Designing a minibinder against a FlgD Ig-like domain

A tyrosine on one of the target's strands offers a binder both an aromatic ring to lean on and a hydroxyl to hydrogen-bond with. It belongs to a FlgD Ig-like domain-containing protein from a Bacteroidota bacterium, and the binder is a helical minibinder of 79 residues. All complexes described here are computer models, and the binding outcomes are predicted from them rather than measured.

Target sequence: MYVPTGFTPQDNDQALRIWKPVGMNLDQYQVVVINERGNVVFSSSKLDENGSPAEGWDGTTGGEQMPTGNYMWSISAKFKDGRVWDGTDLGDGNSNTYGFLLLIR

Starting binder: SLSKRFGERYDKKIVKRLIRMVKNLAKNYKKMSKAERKFIYRMLKHMYKDIKESGHESKELLELERVLKKALEKMKKMQ

Backbone model:
Amino acid sequence: MYVPTGFTPQDNDQALRIWKPVGMNLDQYQVVVINERGNVVFSSSKLDENGSPAEGWDGTTGGEQMPTGNYMWSISAKFKDGRVWDGTDLGDGNSNTYGFLLLIR
Amino acid sequence: SLSKRFGERYDKKIVKRLIRMVKNLAKNYKKMSKAERKFIYRMLKHMYKDIKESGHESKELLELERVLKKALEKMKKMQ
Repeated sequence: MYVPTGFTPQDNDQALRIWKPVGMNLDQYQVVVINERGNVVFSSSKLDENGSPAEGWDGTTGGEQMPTGNYMWSISAKFKDGRVWDGTDLGDGNSNTYGFLLLIR
Repeated sequence: SLSKRFGERYDKKIVKRLIRMVKNLAKNYKKMSKAERKFIYRMLKHMYKDIKESGHESKELLELERVLKKALEKMKKMQ
């Protein structure tokens, strides 16, 4: 499972316009994105037929565009084989089920 | 240890941002949906365990630990 570190809602590349975790074979899944004021600005539990996250965050909440800045993500996930996802690789052999993402406008 | 990885990964500014976010999450907790409250509580409990089990010596990480403990106690009373 891979968690993007940022996205650009106004990008020419459609894939960079949304923030969406990448994975497959999930049976349980929940993601939240939290702004610096402690408000949940995105949440989803939807999986597609491959057990992959089905929804991404476009950087809006209730139609309002969220500003450039750091947001916290957190994911709880379990694979169909019963393994609990224990976090993303942070590039040094460590992992966390929470982290930050950068929204750039 | 997890403490060294956490502390080395986040500079002082990022840790201060985490402290503010945890305080704000605790303030907003009662306004969240039941599903959101359950998720946020579990997330902060996991973060608290990571920080507590780390051998951290940073003043900011000690403060984050204290803020997490206080937030979790407050949230538990609201469930």

That tyrosine, Tyr98, shares a largely hydrophobic face with Val32, Ile34, Met72 and Phe100, bordered by a loop running from Asn35 to Val40. The binder lays its first and second helices across this surface. Each step substitutes binder residues in the baseline, the best design so far.

1. Q: What does leucine 18 to valine do? A: Predicted binding is about the same, so the baseline stays. Either side chain reaches from the first helix to the target's Phe100, suggesting that this contact tolerates a smaller hydrophobic residue.

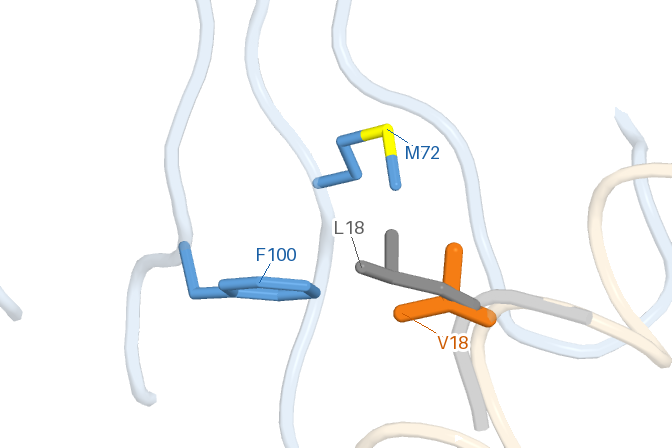
Leucine 18 to valine near Met72 and Phe100, with the old side chain gray, the new one orange and target residues blue. The close-ups each come from a single predicted structure, whose polar contacts are dashed; the text counts only contacts that most of the models share.

2. Q: How do isoleucine 14 to glutamine, arginine 20 to asparagine, leucine 25 to glutamine and arginine 42 to isoleucine fare together? A: Predicted affinity falls, and they are dropped. No reliable pose emerges. In the baseline, Arg20 forms a salt bridge with the target's Glu36 and Leu25 rests on its Ile34 and Gly38, while Ile14 and Arg42 only graze the target. Lost charge pairing or hydrophobic cover could be responsible.

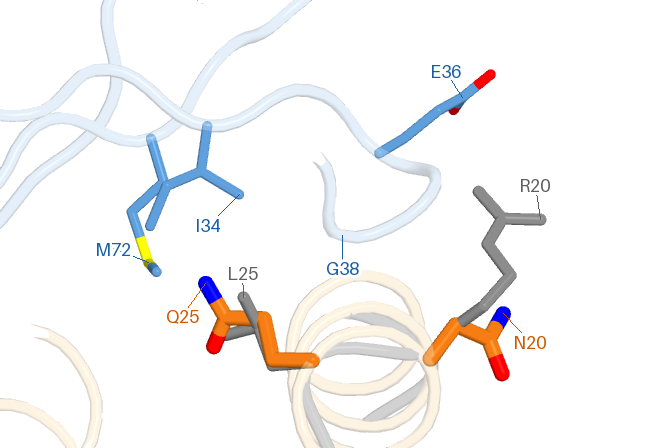
Leucine 25 to glutamine and arginine 20 to asparagine, overlaid on the baseline pose near target Ile34, Glu36 and Gly38.

3. Q: What about the binder's glutamate 36 to alanine? A: This is predicted to diminish binding and is not kept. The glutamate, on the second helix, lies against the target's Val40, whereas the variant cannot be placed with confidence. Alanine may be too short to cover this hydrophobic edge.

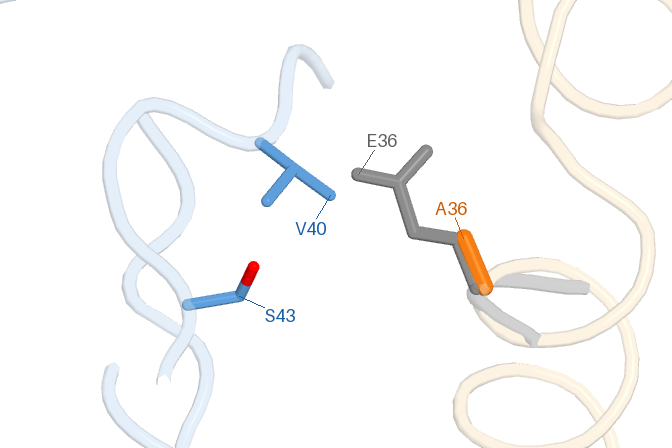
Glutamate 36 to alanine, overlaid on the baseline pose near target Val40 and Ser43.

4. Q: What follows from methionine 43 to histidine? A: The variant is inferior by the score and is set aside. Met43 extends from the second helix onto the target's Ile34, Met72 and Ser74. With histidine the pose is uncertain; a rigid, polar ring probably fits this patch less well than a flexible, nonpolar chain.

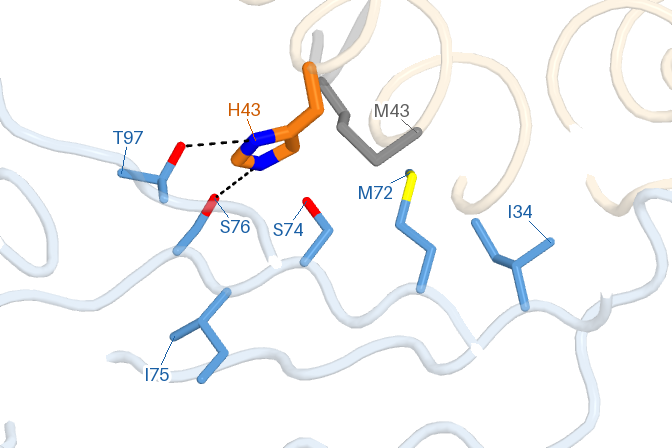
Methionine 43 to histidine near target Ile34, Met72 and Ser74.

5. Q: What comes of arginine 20 to glutamate, methionine 21 to tyrosine, leucine 25 to valine and glutamate 36 to alanine? A: A predicted loss, leaving the baseline in place. No dependable pose is found. The substitutions put a negative charge beside the target's Glu36 and reshape Met21 and Leu25, which both cover its Ile34. The alanine was already unfavorable alone, so the others cannot be judged.

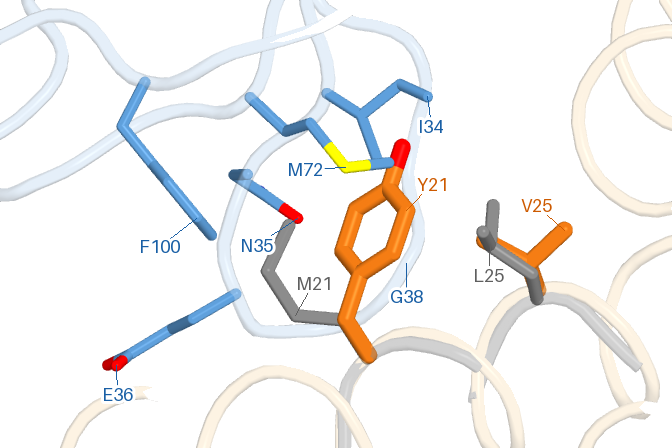
Methionine 21 to tyrosine and leucine 25 to valine, overlaid on the baseline pose near target Ile34, Met72 and Phe100.

6. Q: What does alanine 35 to glycine do? A: Predicted affinity rises sharply, and this becomes the baseline. The alanine, on the second helix, only brushes the target's Gln30, and glycine makes no lasting contact, so local contacts do not explain the gain. Elsewhere, binder Arg5 now lies against the target's Tyr98 and hydrogen-bonds to its backbone, while the backbone of binder Phe39 bonds to target Asn96. Removing a methyl group may let the helix settle differently.

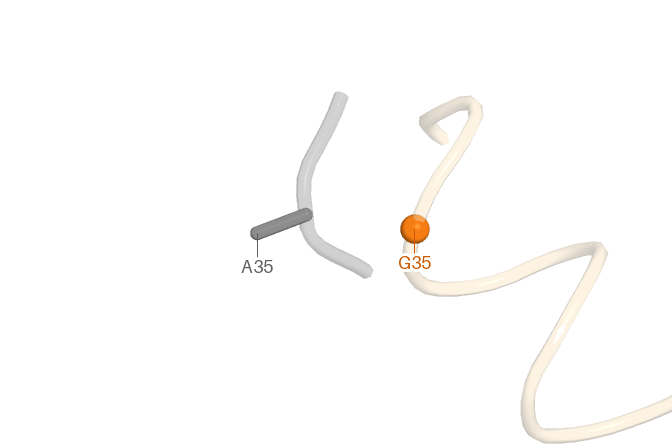
Alanine 35 to glycine, with no target residue close enough to be drawn.

7. Q: How does arginine 42 to lysine fare? A: Predicted binding is weaker, so arginine stays. In the new baseline it forms a salt bridge with the target's Asp92, hydrogen-bonds to the Asn94 backbone and lies against Asn96. Lysine merely skims target Ser76. Charge alone seems insufficient, perhaps because arginine's broad tip can bond in several directions.

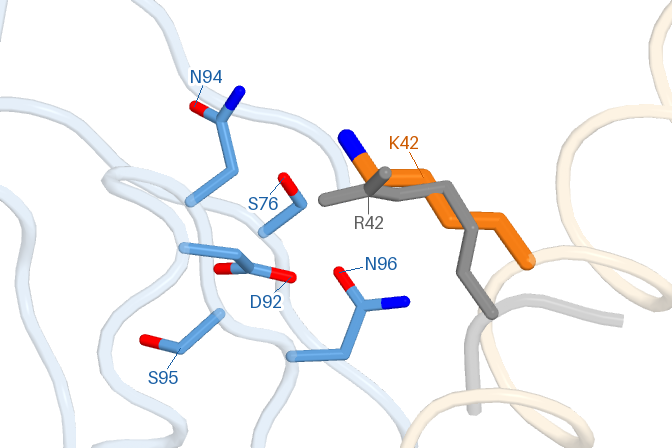
Arginine 42 to lysine near target Ser76, Asp92, Asn94 and Asn96.

8. Q: What about lysine 49 to asparagine? A: It is predicted to diminish binding and is discarded. Lys49 reaches from the second helix to the target's Thr88, which the shorter asparagine does not hold. Binder Arg5 and Phe6 also lose target Tyr98 and Phe100, respectively, so the effect may spread beyond this position.

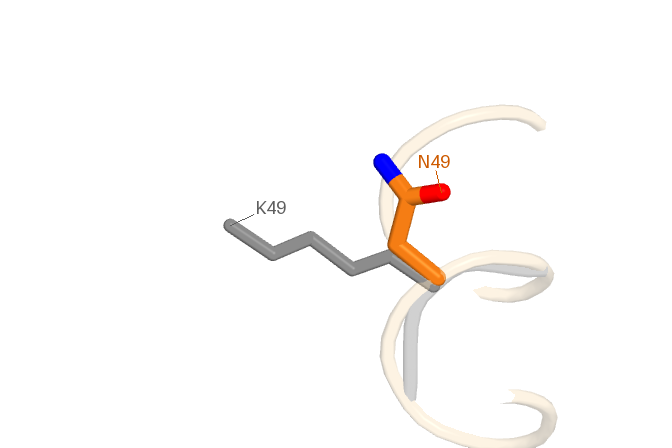
Lysine 49 to asparagine, with the old binder overlaid on the new pose and no target residue close enough to be drawn.

9. Q: What follows from asparagine 28 to threonine, arginine 42 to tyrosine, methionine 43 to valine and lysine 45 to serine? A: A large predicted loss, and none is kept. The pose becomes unreliable. Baseline Asn28 hydrogen-bonds to the target's Asn39 and the backbone of Arg37 and Gly38. Replacing it, the salt-bridging Arg42 and the central Met43 probably removes too much support; Lys45 hardly touches the target.

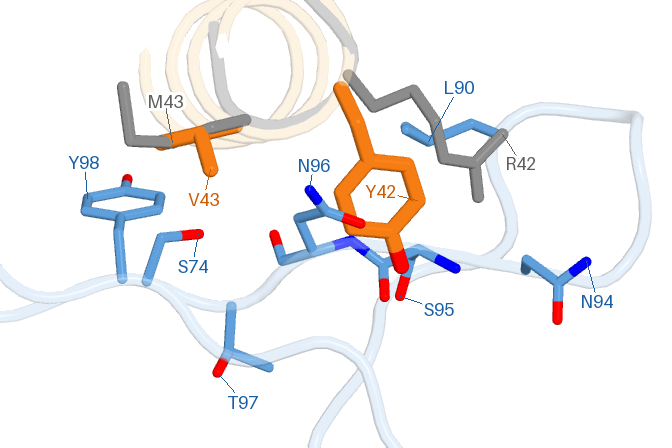
Methionine 43 to valine and arginine 42 to tyrosine, overlaid on the baseline pose near target Ser74, Asn94 and Tyr98.

10. Q: What does arginine 42 to alanine do? A: Predicted affinity falls, and the baseline stands. Alanine makes no stable contact where arginine engaged the target's Asp92, Asn94 and Asn96, and binder Arg5 loses target Tyr98. As with lysine, the likely cost is arginine's polar network.

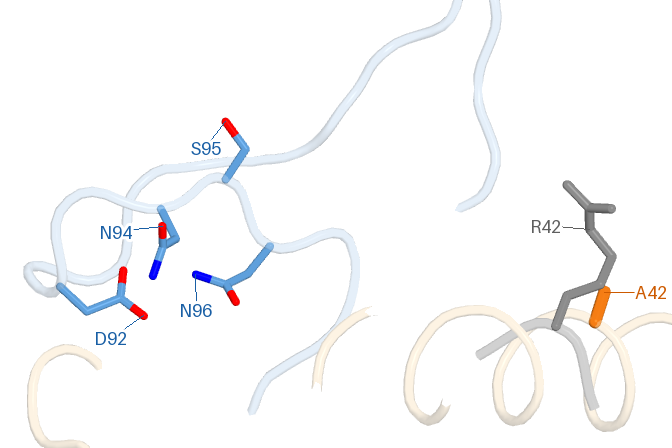
Arginine 42 to alanine near target Asp92, Asn94 and Asn96.

11. Q: How do leucine 2 to isoleucine, leucine 25 to tryptophan, glutamate 36 to proline and arginine 42 to glutamine fare? A: They are far inferior by the score and are dropped. No convincing pose remains. Tryptophan may crowd the target's Ile34 and Gly38, proline may disturb the second helix, and glutamine cannot form a salt bridge with target Asp92. Their effects cannot be separated.

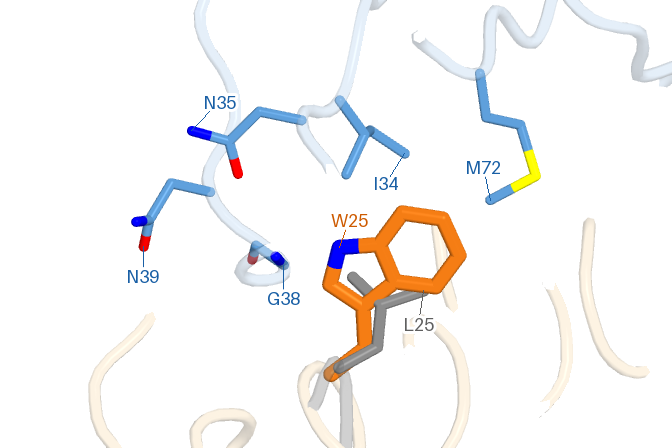
Leucine 25 to tryptophan, overlaid on the baseline pose near target Ile34, Gly38 and Met72.

12. Q: What comes of methionine 43 to leucine? A: Predicted binding is weaker, so methionine stays. The pose shifts, and leucine keeps the target's Ser74 and Tyr98 but loses Ile34 and Met72. Together with the histidine result, this suggests that methionine's reach and flexibility matter as well as its nonpolar character.

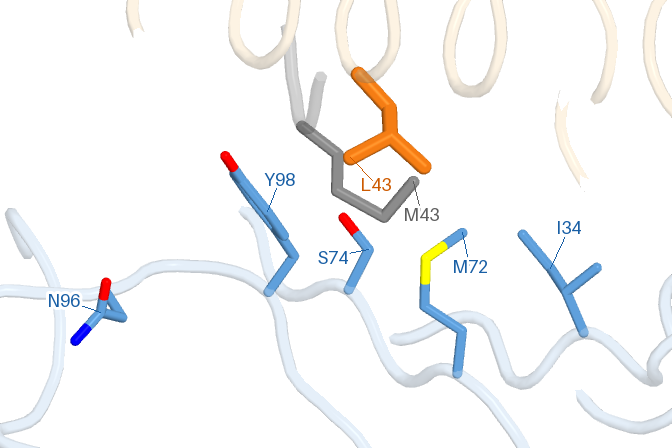
Methionine 43 to leucine near target Ile34, Met72, Ser74 and Tyr98.

13. Q: What about leucine 18 to phenylalanine, methionine 21 to phenylalanine, asparagine 28 to aspartate and phenylalanine 39 to tryptophan? A: Predicted affinity falls steeply, and all are discarded. The complex has no trustworthy pose. Bulkier rings may overfill the spaces against the target's Phe100, Ile34 and Val32, while aspartate cannot donate hydrogen bonds to its loop backbone as Asn28 does. No single cause is isolated.

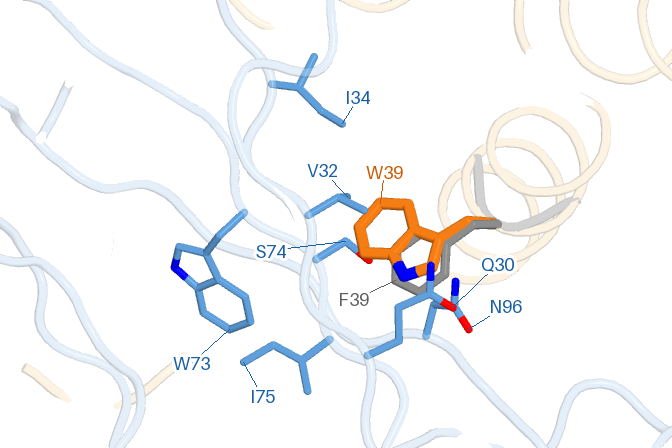
Phenylalanine 39 to tryptophan, overlaid on the baseline pose near target Gln30, Val32 and Ser74.

14. Q: What does methionine 47 to glycine do? A: It brings a large predicted loss and is not kept. Met47 spans the target's Met72 and Tyr98, and without it the model is unsure of the pose. Glycine probably leaves a hydrophobic gap and may also loosen the second helix.

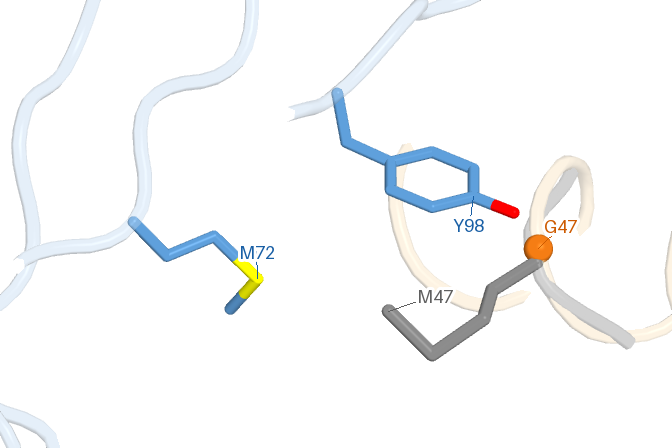
Methionine 47 to glycine, overlaid on the baseline pose near target Met72 and Tyr98.

15. Q: How does leucine 25 to asparagine fare? A: Predicted binding is much weaker, so leucine stays. Leu25 covers the target's Ile34 and Gly38, whereas the variant has no reliable placement. A polar amide likely suits this nonpolar spot poorly. The earlier groups carrying glutamine, valine or tryptophan here are consistent with a preference for leucine's size and chemistry.

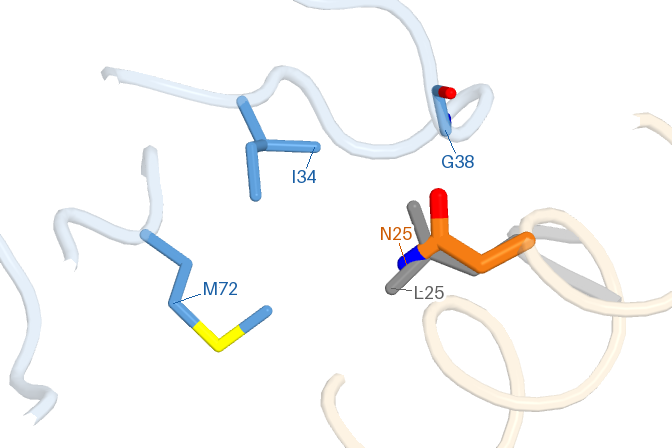
Leucine 25 to asparagine, overlaid on the baseline pose near target Ile34 and Gly38.

16. Q: What follows from arginine 20 to aspartate, phenylalanine 39 to isoleucine, isoleucine 40 to histidine and lysine 49 to methionine? A: The set is predicted to diminish binding greatly and is dropped. Its pose is unresolved. In this baseline Arg20 has no regular partner, but Phe39 spreads across the target's strands, Ile40 meets its Ile34 and Lys49 its Thr88. Disturbed packing at binder positions 39 and 40 is a plausible but unproven cause.

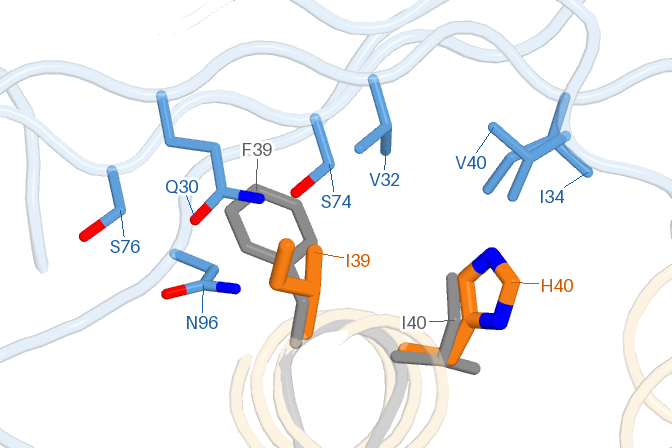
Phenylalanine 39 to isoleucine and isoleucine 40 to histidine, overlaid on the baseline pose near target Val32, Ile34 and Ser74.

17. Q: What comes of serine 3 to asparagine, asparagine 24 to glycine, glutamate 36 to valine and phenylalanine 39 to leucine? A: Predicted affinity rises, and all enter the baseline. The pose shifts. Binder Val36 meets the target's Val32, where glutamate met Val40. Leu39 keeps most of phenylalanine's strand contacts, adding target Val31 and losing Asn96, and the backbone of binder Gly35 bonds to target Gln30. Gly24 gives up a hydrogen bond to the target's Glu36 backbone, position 3 has no stable contact either way, and binder Arg5 leaves target Tyr98. Compact hydrophobic residues may seat the second helix better, but no substitution can be credited alone.

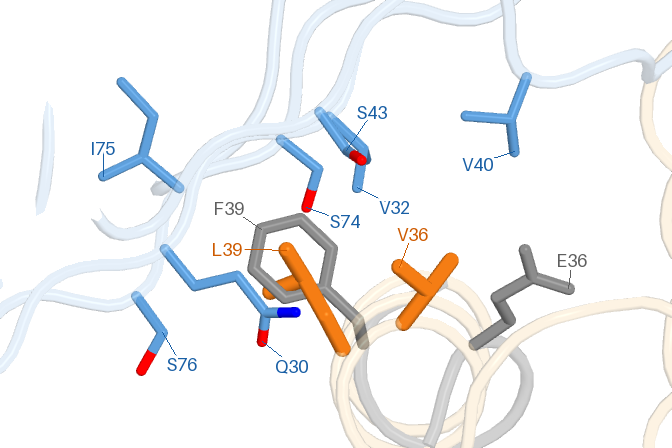
Phenylalanine 39 to leucine and glutamate 36 to valine near target Gln30, Val32, Val40 and Ser74.

18. Q: What about histidine 46 to asparagine? A: Predicted binding is essentially unchanged, and the baseline stays. Both side chains only graze the target's Thr97 and Tyr98 from the second helix, which may explain the tolerance. The bond from binder Gly35 to target Gln30 disappears without evident cost.

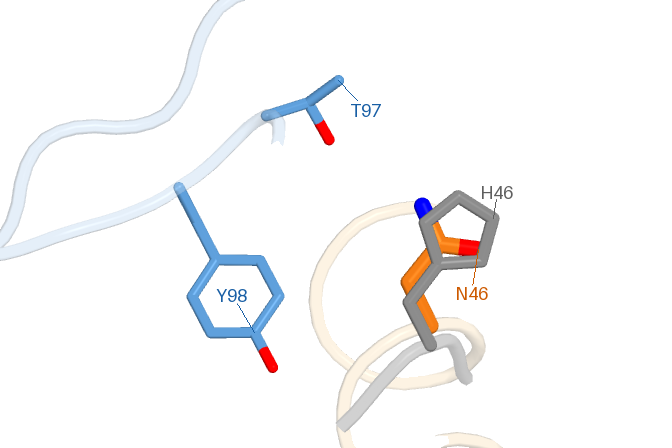
Histidine 46 to asparagine near target Thr97 and Tyr98.

19. Q: What does arginine 17 to tryptophan do? A: It is predicted to boost binding and is carried forward. Arginine, on the first helix, forms a salt bridge with the target's Glu36. Tryptophan hydrogen-bonds to that glutamate and also spreads over Asn35, Asn70, Tyr71, Met72 and Phe100, while binder Leu18 gains target Met72. The broad ring probably buries enough surface to outweigh the lost charge pair.

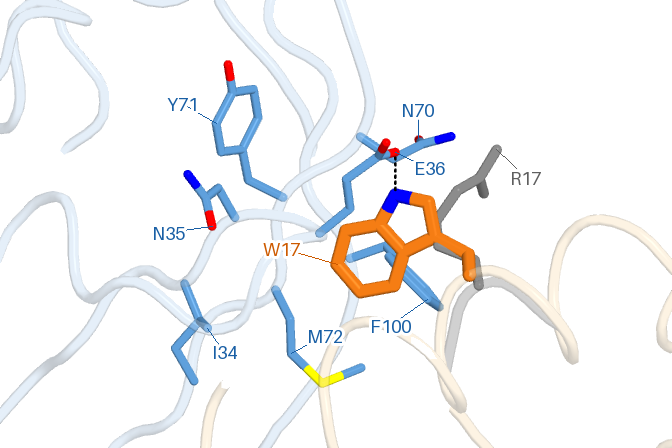
Arginine 17 to tryptophan near target Glu36, Asn70, Met72 and Phe100.

The best design combines steps 6, 17 and 19. It is far superior to the start by the score, with a confidently modeled interface.

Final binder: SLNKRFGERYDKKIVKWLIRMVKGLAKNYKKMSKGVRKLIYRMLKHMYKDIKESGHESKELLELERVLKKALEKMKKMQ

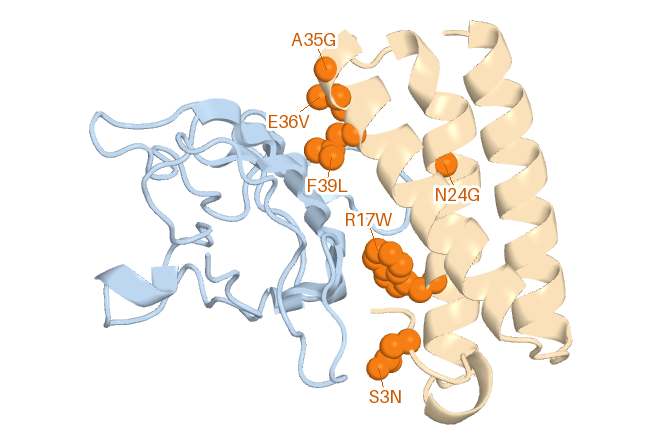
The whole final complex, with the target pale blue, the binder pale orange and side chains that differ from the start as orange spheres.

What does this target want from a binder? The predictions favor hydrophobic cover over its Ile34, Met72, Tyr98 and Phe100. The clearest support is for leucine at binder position 25, methionine at 43 and 47, and tryptophan at 17, with Leu18, Met21 and Ile40 completing the patch. Near the target's Gln30 and Val32, they favor glycine at 35, along with Val36 and Leu39, although those two are supported only as part of a group.

Polar residues line the rim of the final model: binder Arg20 pairs with target Glu36, Asn28 bonds to Gly38 and Asn39, and Asp50 to Tyr98. Arginine is favored over lysine or alanine at 42, though it was tested in an earlier pose and now bonds to target Ser76. The predictions argue against polar side chains at 25 or 43, leucine at 43, and shortening to alanine at 36, glycine at 47 or asparagine at 49.